User: This site poses a mixed chemical problem. A greasy strand, rich in large hydrophobic side chains, runs beside a helix that carries several acids, some hydrophobic residues and a few positive charges. A binder has to bury grease against one part and satisfy charge on the other. The target is a PqqD family peptide modification chaperone from Metabacillus, and the binder is a nanobody.
Target sequence: MINKKPVLDYLINIKKAGKDTYLIRGRESWVLNDVAEEVCMLATGKNTVGEMSKLISTKFNEKENVVQDDIKDLLLYFERENIIKF
Starting binder sequence: QVQLVESGGGLVQTGGSLRLSCAASGRTRSIFGVGWFRQAPGKEREFVSSIRLESGRTFYANSVKGRFTISRDNAKNTVYLQMNSLKAEDTAVYYCAAPVLGPGVPETAEEYNYWGQGTQVTVSS

Co-folded model of the target and the binder:
């Protein structure tokens, strides 16, 4: 996974409401925190999972290896739900 | 909309065991993890354990580690909490909950947006 370059599904619309971010695809919606929003913003096909983990760990002042494991969990869910493709 | 329903609570003696279930219904594909919280009378709701449904990674509060085991049956949309070696301090209402999506293990109740009604666990001496 670490060398793959995830891409957010084209049909996903991202909307902010207050402190929360929503992913919307048709009648489906998901509520995200600010870190998950950043994962989606970086899912452009240009960043590996490793590069994404570095960028997020720096932005949120967290340990990179912890961030990487946590991002992998989220990306497994996103792939299962077709929110991203690798 | 996701609905979560706990079951399996009851009265048990110190040293005994109970198995709690958290059954999810409705839009179950919208949840990526399940956490268990508990609330004793006069205390704040505290984190107990959680599981990530896709990866199977599990997390435990230090107070229950080694005694409680969280597991999942994705085909049944159910998460279980096996509670062994129960102590009087484990007496509480137990809630299952699903968090907003994000990396990391949320341990505060404010990071969870779907909640069950709770099930009472009472551990007597």
């Amino acid at each position: 996974m670490i060398n793959k370059k995830p891409v957010l599904d084209y049909l996903i619309n991202i909307k902010k409401a207050g402190k929360d971010t929503y992913l919307i695809r048709g009648r489906e919606s998901w509520v995200l925190n600010d870190v998950a929003e950043e994962v989606c913003m970086l899912a452009t096909g240009k960043n590996t999972v490793g590069e994404m983990s570095k960028l997020i760990s720096t932005k949120f002042n967290e340990k990179e290896n912890v961030v990487q494991d946590d991002i992998k969990d989220l990306l497994l869910y996103f792939e299962r739900e077709n929110i991203i493709k690798f | 909309q996701v609905q979560l329903v706990e079951s399996g609570g009851g009265l048990v003696q110190t040293g005994g065991s109970l198995r709690l279930s958290c059954a999810a219904s409705g839009r179950t594909r919208s949840i990526f993890g399940v956490g268990w919280f508990r609330q004793a009378p006069g205390k704040e709701r505290e984190f107990v354990s959680s599981i990530r449904l896709e990866s199977g990674r599990t997390f435990y509060a230090n107070s229950v580690k080694g005694r409680f085991t969280i597991s999942r049956d994705n085909a049944k949309n159910t998460v279980y909490l096996q509670m062994n070696s129960l102590k009087a301090e484990d007496t509480a209402v137990y809630y299952c909950a699903a968090p907003v999506l994000g990396p990391g293990v949320p341990e505060t109740a404010e990071e969870y947006n779907y909640w069950g009604q709770g099930t009472q666990v009472t551990v007597s001496s």
How should I read the effects we discuss?

Expert: Nothing here has been measured in a lab: the structures are computed, and each effect is judged by how favourably a structure prediction model rates the interface. Residue numbers simply count along each chain, so they aren't standard antibody numbering. The starting binder is the first working design, and a variant replaces it only if it is predicted to bind better.

User: Binder residue I31 sits in CDR1, near the target's Y77. What's the verdict on I31V?

Expert: Neutral. Predicted binding is about unchanged, so the working design keeps I31. The isoleucine only grazes Y77, and the valine does little more, brushing Y77 and R80. The salt bridge from the binder's R52 to the target's D73 disappears, yet the prediction hardly moves. Valine is also hydrophobic and just slightly smaller, which probably explains the small effect.

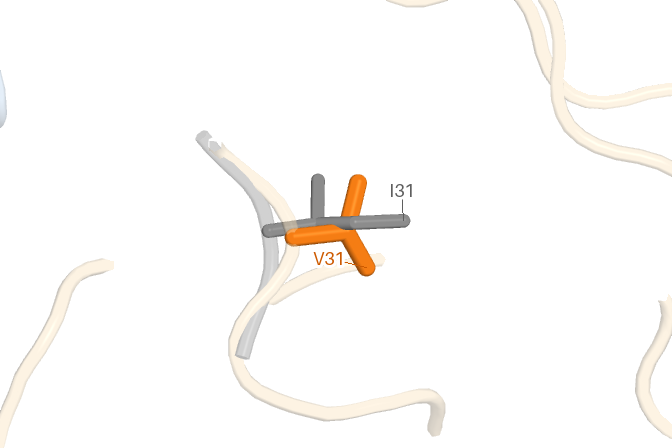
Close-up of I31V, with the old side chain in gray and the new one in orange; no target residue is close enough to be drawn. The close-ups each come from a single predicted structure, whose polar contacts are dashed; the text counts only contacts that most of the models share.

User: R57, in CDR2, faces the acidic stretch of the helix. Would R57H be a step backward for this binder?

Expert: Yes, predicted binding worsens, and R57 stays. The arginine's side chain forms salt bridges with D70 and D73 and hydrogen-bonds to the backbone of D69. The histidine keeps just a hydrogen bond to D73. R52 picks up a salt bridge with D70, but that doesn't rescue the prediction. Histidine is mostly uncharged at neutral pH, so it is likely a weaker match for this cluster of acids.

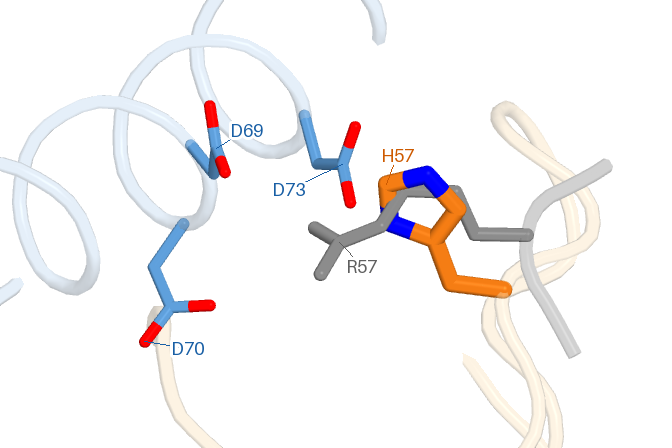
Close-up of R57H with the target's D69, D70 and D73.

User: Next, a pair: S30G in CDR1 and S55N in CDR2. Is it true that S30G+S55N would leave binding to the target unaffected?

Expert: No, binding is predicted to drop, and both serines stay. In the working design, S30 hydrogen-bonds to Y77 through its backbone, while S55 hydrogen-bonds to D73. For the variant, the model can't settle on a reliable arrangement, so there are no new contacts to interpret. Nor can the loss be assigned to either mutation, since they were made together.

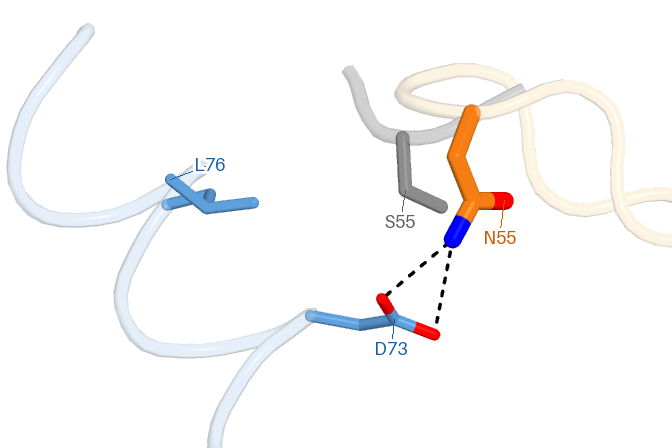
Close-up of S55N with the target's D73 and L76.

User: R29, also in CDR1, lies near the target's E81. What's the verdict on R29H?

Expert: Unfavourable, with weaker predicted binding, so R29 is retained. The arginine has a salt bridge with E81 and a backbone hydrogen bond to Y77. The histidine makes only glancing contact with E28, Y77, R80 and E81. In this version of the binder, losing the charge pairing with E81 may account for part of the drop.

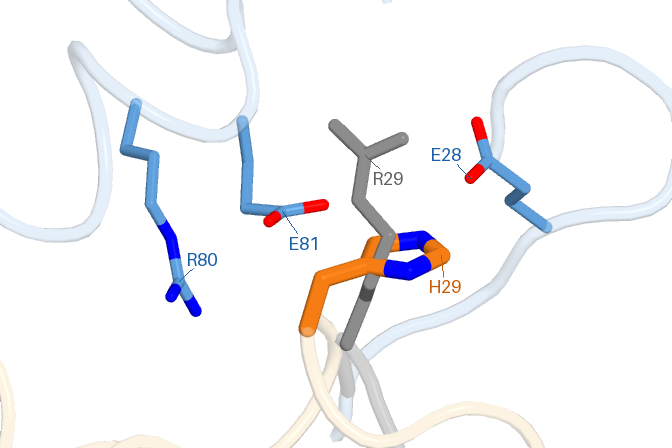
Close-up of R29H with the target's E28, R80 and E81.

User: Back to the residue facing the acids. Would R57Y be a step backward for this binder?

Expert: Yes, and a large one: predicted binding is far worse, so R57 remains. The arginine's contacts with D69, D70 and D73 have no dependable replacement, because the variant's pose is uncertain. Tyrosine is bulky and aromatic but carries no positive charge to offer the acids, and that is the likeliest reason.

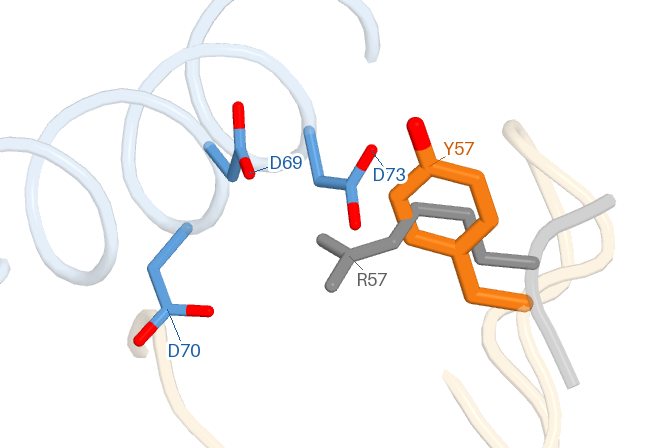
Close-up of R57Y with the target's D69, D70 and D73.

User: Now CDR3, where L101 and P103 lie against the strand and the helix beside it. Is it true that L101N+P103N would leave binding to the target unaffected?

Expert: No, binding is predicted to drop sharply, and neither mutation is kept. L101 packs against W30, L32, L74 and Y77, and its backbone pairs with V31 and N33. P103 nestles against V35, A36, D70, I71 and L74. With both changed to asparagine, no trustworthy pose emerges. Polar side chains probably suit these largely greasy surroundings poorly, though the pair doesn't show which loss matters more.

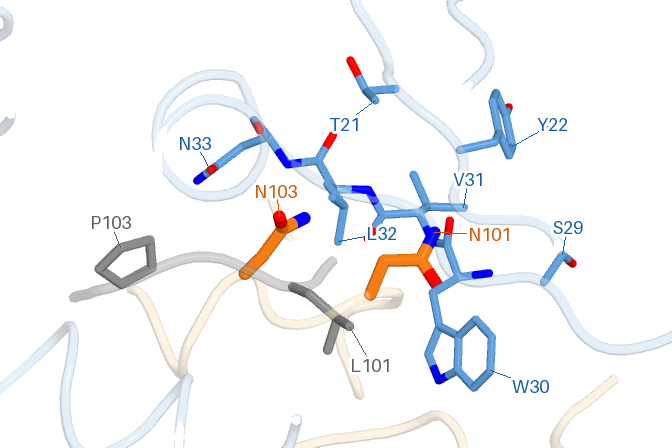
Close-up of L101N+P103N, laid onto the earlier design's pose, with the target's T21, Y22, S29, W30, V31, L32 and N33.

User: P103 comes up again, this time with a CDR2 residue. What's the verdict on E54Y+P103Q?

Expert: Very unfavourable, with much weaker predicted binding, so both original residues stay. E54 forms a salt bridge with R80 and also packs against L76 and Y77. P103 fills the mostly hydrophobic pocket around V35, I71 and L74. The model offers no firm placement for the variant. Polar glutamine may be a poor fit for that pocket, but the role of Y54 can't be separated from it.

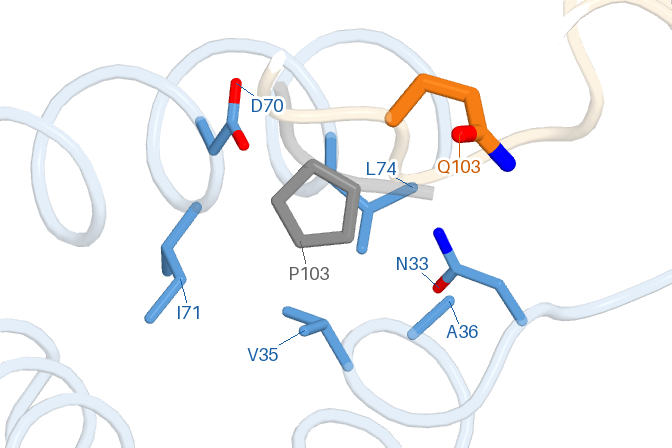
Close-up of P103Q with the target's N33, V35, A36, D70, I71 and L74.

User: Would E54H+R57Q be a step backward for this binder?

Expert: Yes, predicted binding worsens, and the working design is unchanged. H54 still packs on Y77 but gives up the salt bridge with R80. Q57 has no lasting contact, so the arginine's links to D69, D70 and D73 go. R52 gains a salt bridge with D70, while S55 loses its hydrogen bond to D73 and P103 its packing on I71 and L74. Removing charge at both positions is a plausible cause, with the shares unknown.

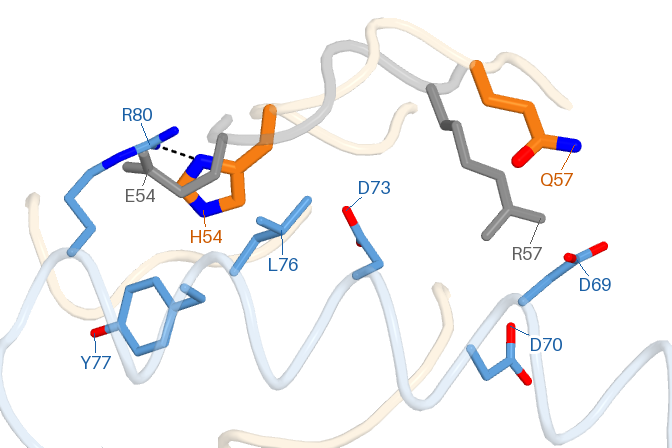
Close-up of E54H+R57Q with the target's D69, D70, D73, L76, Y77 and R80.

User: Consider two neighbours in CDR2. Is it true that E54M+S55R would leave binding to the target unaffected?

Expert: No, binding is predicted to rise, and M54 and R55 both enter the working design. M54 keeps the packing on L76, Y77 and R80 without the salt bridge to R80. R55 replaces a single hydrogen bond with salt bridges to D69 and D73, a hydrogen bond to the backbone of D69, and packing on L76, despite sitting near the positively charged K72. R57 gains a salt bridge with D69 but loses some other contacts, and R52 lets go of D73. Added positive charge beside the acids likely helps, although the methionine may contribute too.

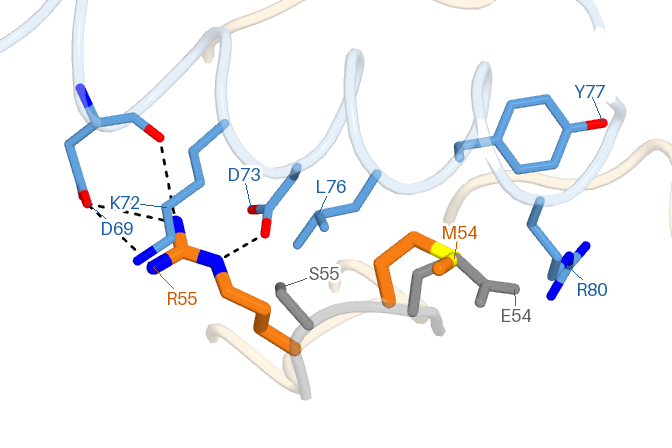
Close-up of E54M+S55R with the target's D69, K72, D73, L76, Y77 and R80.

User: With M54 and R55 in place, what about the far end of CDR3? What's the verdict on E110H?

Expert: Neutral. Predicted binding is about the same, so E110 stays. Neither the glutamate nor the histidine has a steady contact with the target, which fits the lack of effect. The one change noted elsewhere is a salt bridge between the binder's R27 and the target's E28, with no visible benefit.

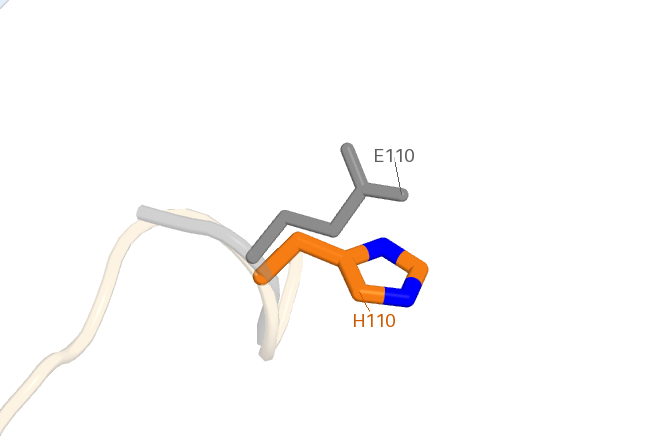
Close-up of E110H; no target residue is close enough to be drawn.

User: Would R55H+L101E be a step backward for this binder?

Expert: Yes, a big one: predicted binding is far worse, and neither mutation is adopted. R55 engages D69 and D73, while L101 packs on W30, L32 and Y77. The variant has no pose solid enough to show what replaces those contacts. Placing a negative charge among hydrophobic residues is probably costly, but weakening the positive charge at position 55 could matter as well.

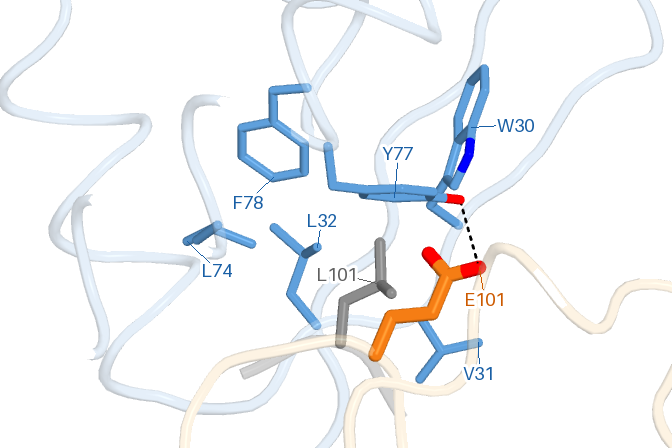
Close-up of L101E with the target's W30, V31, L32, L74, Y77 and F78.

User: Lysine would keep the positive charge at position 55. Is it true that R55K+G102H would leave binding to the target unaffected?

Expert: No, binding is predicted to fall steeply, so R55 and G102 are retained. G102, in CDR3, lightly touches N33, A36 and L74. The variant's interface is too uncertain to read. Histidine is much larger than glycine and may crowd this spot, though the change at position 55 could share the blame.

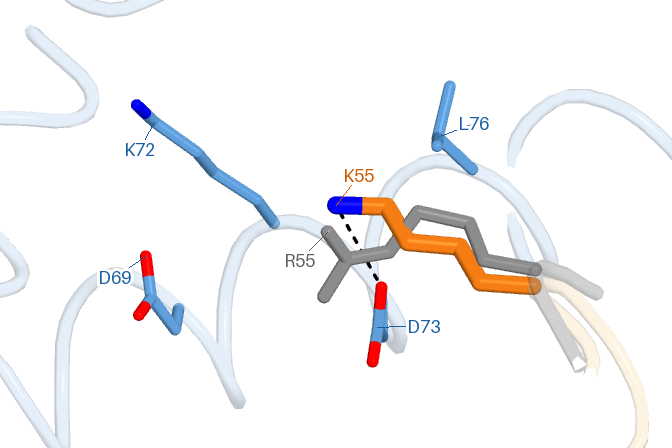
Close-up of R55K with the target's D69, K72, D73 and L76.

User: The same lysine can be paired with a different residue at 102. What's the verdict on R55K+G102I?

Expert: Strongly unfavourable, with predicted binding much weaker, and the working design stands. Again the model gives no reliable pose. Isoleucine is greasy where histidine is polar, yet both are bulky, so size at 102 remains a reasonable suspect. Because K55 is present in both variants, it can't be cleared.

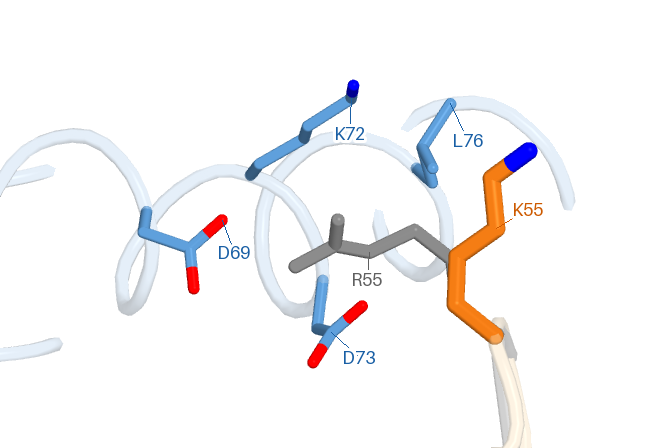
Close-up of R55K, laid onto the earlier design's pose, with the target's D69, K72, D73 and L76.

User: V105 is in CDR3 but has no steady contact with the target. Would V105P be a step backward for this binder?

Expert: No, a step forward: binding is predicted to improve, and P105 joins the working design. The proline doesn't touch the target steadily either. The differences lie nearby, where P103 gains a backbone hydrogen bond to N33 and E111 also hydrogen-bonds to N33, while P103 loses its packing on A36. Proline is more rigid than valine, so it may help hold the loop in a useful shape.

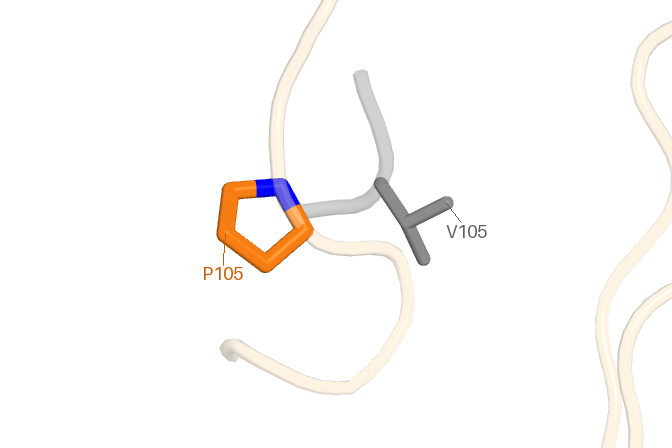
Close-up of V105P; no target residue is close enough to be drawn.

User: P99, near the start of CDR3, has no steady contact either. Is it true that P99K would leave binding to the target unaffected?

Expert: No, binding is predicted to drop a great deal, so P99 stays for now. K99 does form a salt bridge with D70, but the whole pose shifts. R29 loses its backbone hydrogen bond to R80, and F32 no longer packs on Y77. One new charge pair evidently doesn't offset the rest in this prediction, and the contacts alone don't fully explain so large a fall.

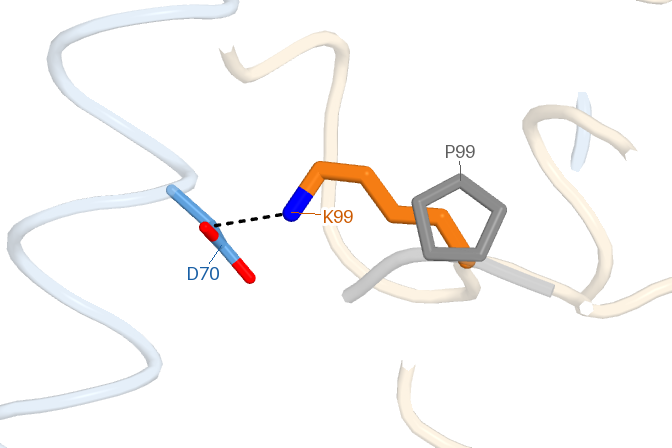
Close-up of P99K, with the old binder laid onto the new pose, and the target's D70.

User: The same lysine can be combined with a change in CDR1. What's the verdict on R29P+P99K?

Expert: Strongly favourable: predicted binding improves by a wide margin, and both P29 and K99 are carried forward. P29 has no steady contact, so the salt bridge with E81 is gone, along with R29's uncomfortable closeness to R80. K99 merely brushes N33. Elsewhere F32 moves from Y77 to D70, R52 gains a salt bridge with D70, and R57 hydrogen-bonds to the backbone of D69, while R55 loses its salt bridge with D69. Since P99K alone is predicted to be harmful, the gain depends on having R29P alongside it. R29P by itself is untested, and the contacts don't settle why the pair works.

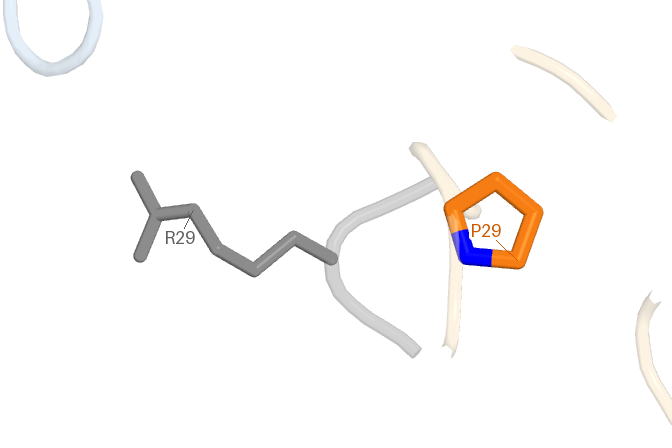
Close-up of R29P, with the old binder laid onto the new pose; no target residue is close enough to be drawn.

User: G104 and N113 are both in CDR3. Would G104D+N113Q be a step backward for this binder?

Expert: Yes, by a long way: predicted binding is far worse, and both original residues stay. G104 hydrogen-bonds to D70 through its backbone, whereas N113 has no steady contact. The variant's pose can't be trusted in detail. An aspartate at 104 would bring negative charge close to D70, a likely source of repulsion, though N113Q isn't ruled out.

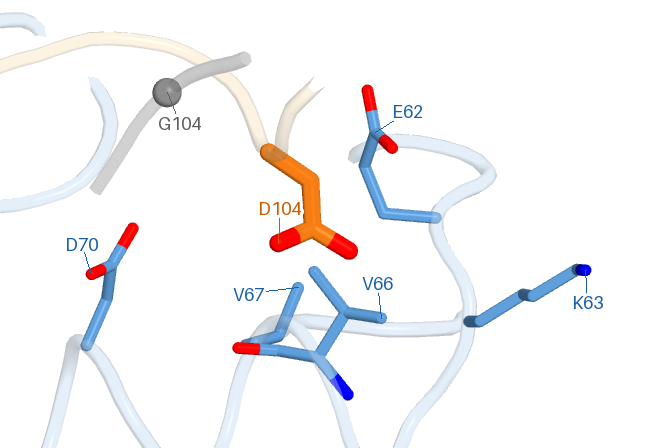
Close-up of G104D, laid onto the earlier design's pose, with the target's E62, K63, V66, V67 and D70.

User: Is it true that R55H+V100A would leave binding to the target unaffected?

Expert: No, binding is predicted to drop heavily, and the working design is kept. R55 has a salt bridge with D73 and a hydrogen bond to the backbone of D69, while V100 packs on V31, L32 and N33. No dependable arrangement replaces them. Less positive charge at 55 and a smaller hydrophobic side chain at 100 could each hurt, and the pair can't tell them apart.

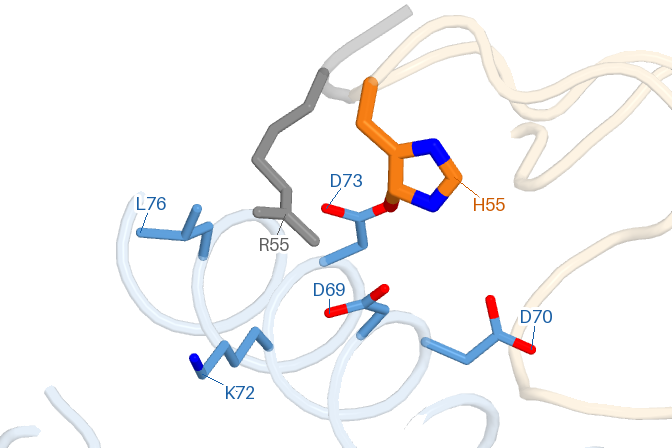
Close-up of R55H with the target's D69, D70, K72, D73 and L76.

User: Which design is the overall best, then?

Expert: It is the one carrying R29P, E54M, S55R, P99K and V105P, predicted to bind far better than the starting binder. Whether it really binds is unknown.
Final binder sequence: QVQLVESGGGLVQTGGSLRLSCAASGRTPSIFGVGWFRQAPGKEREFVSSIRLMRGRTFYANSVKGRFTISRDNAKNTVYLQMNSLKAEDTAVYYCAAKVLGPGPPETAEEYNYWGQGTQVTVSS

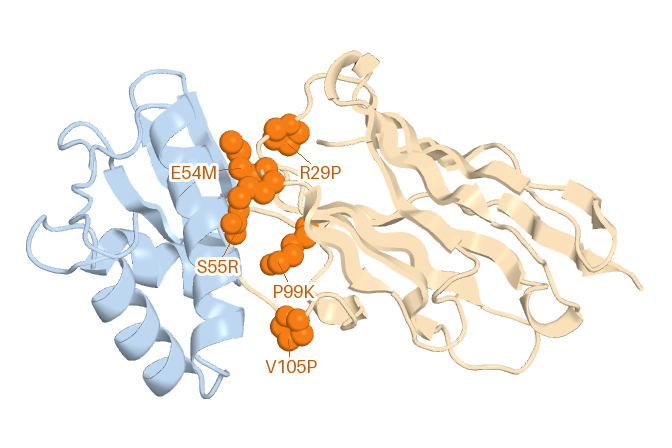
The whole final complex, with the target in pale blue, the binder in pale orange and the side chains that differ from the start as orange spheres.

User: What does this target want from a binder?

Expert: The predictions favor positive charge from CDR2 against the helix acids D69, D70 and D73. Arginine at 57 has the clearest support, since histidine and tyrosine each do worse there on their own. Arginine at 55 also looks valuable, but its gain came with E54M, and histidine and lysine were tried there only alongside other mutations. At 54, methionine fits well beside L76 and Y77, again with shared credit.

CDR3 should present grease to the strand: V100 and L101 along W30, V31 and L32, with P103 near V35. Polar or charged replacements at 101 and 103 are best avoided, though all were tested in pairs. Keeping glycine at 102 and 104 also seems prudent, with the same caution.

Residues that don't touch the target still count. Proline at 105 is favored on its own, while lysine at 99 is favored only together with proline at 29. By contrast, I31V and E110H make little predicted difference, so those positions appear more tolerant.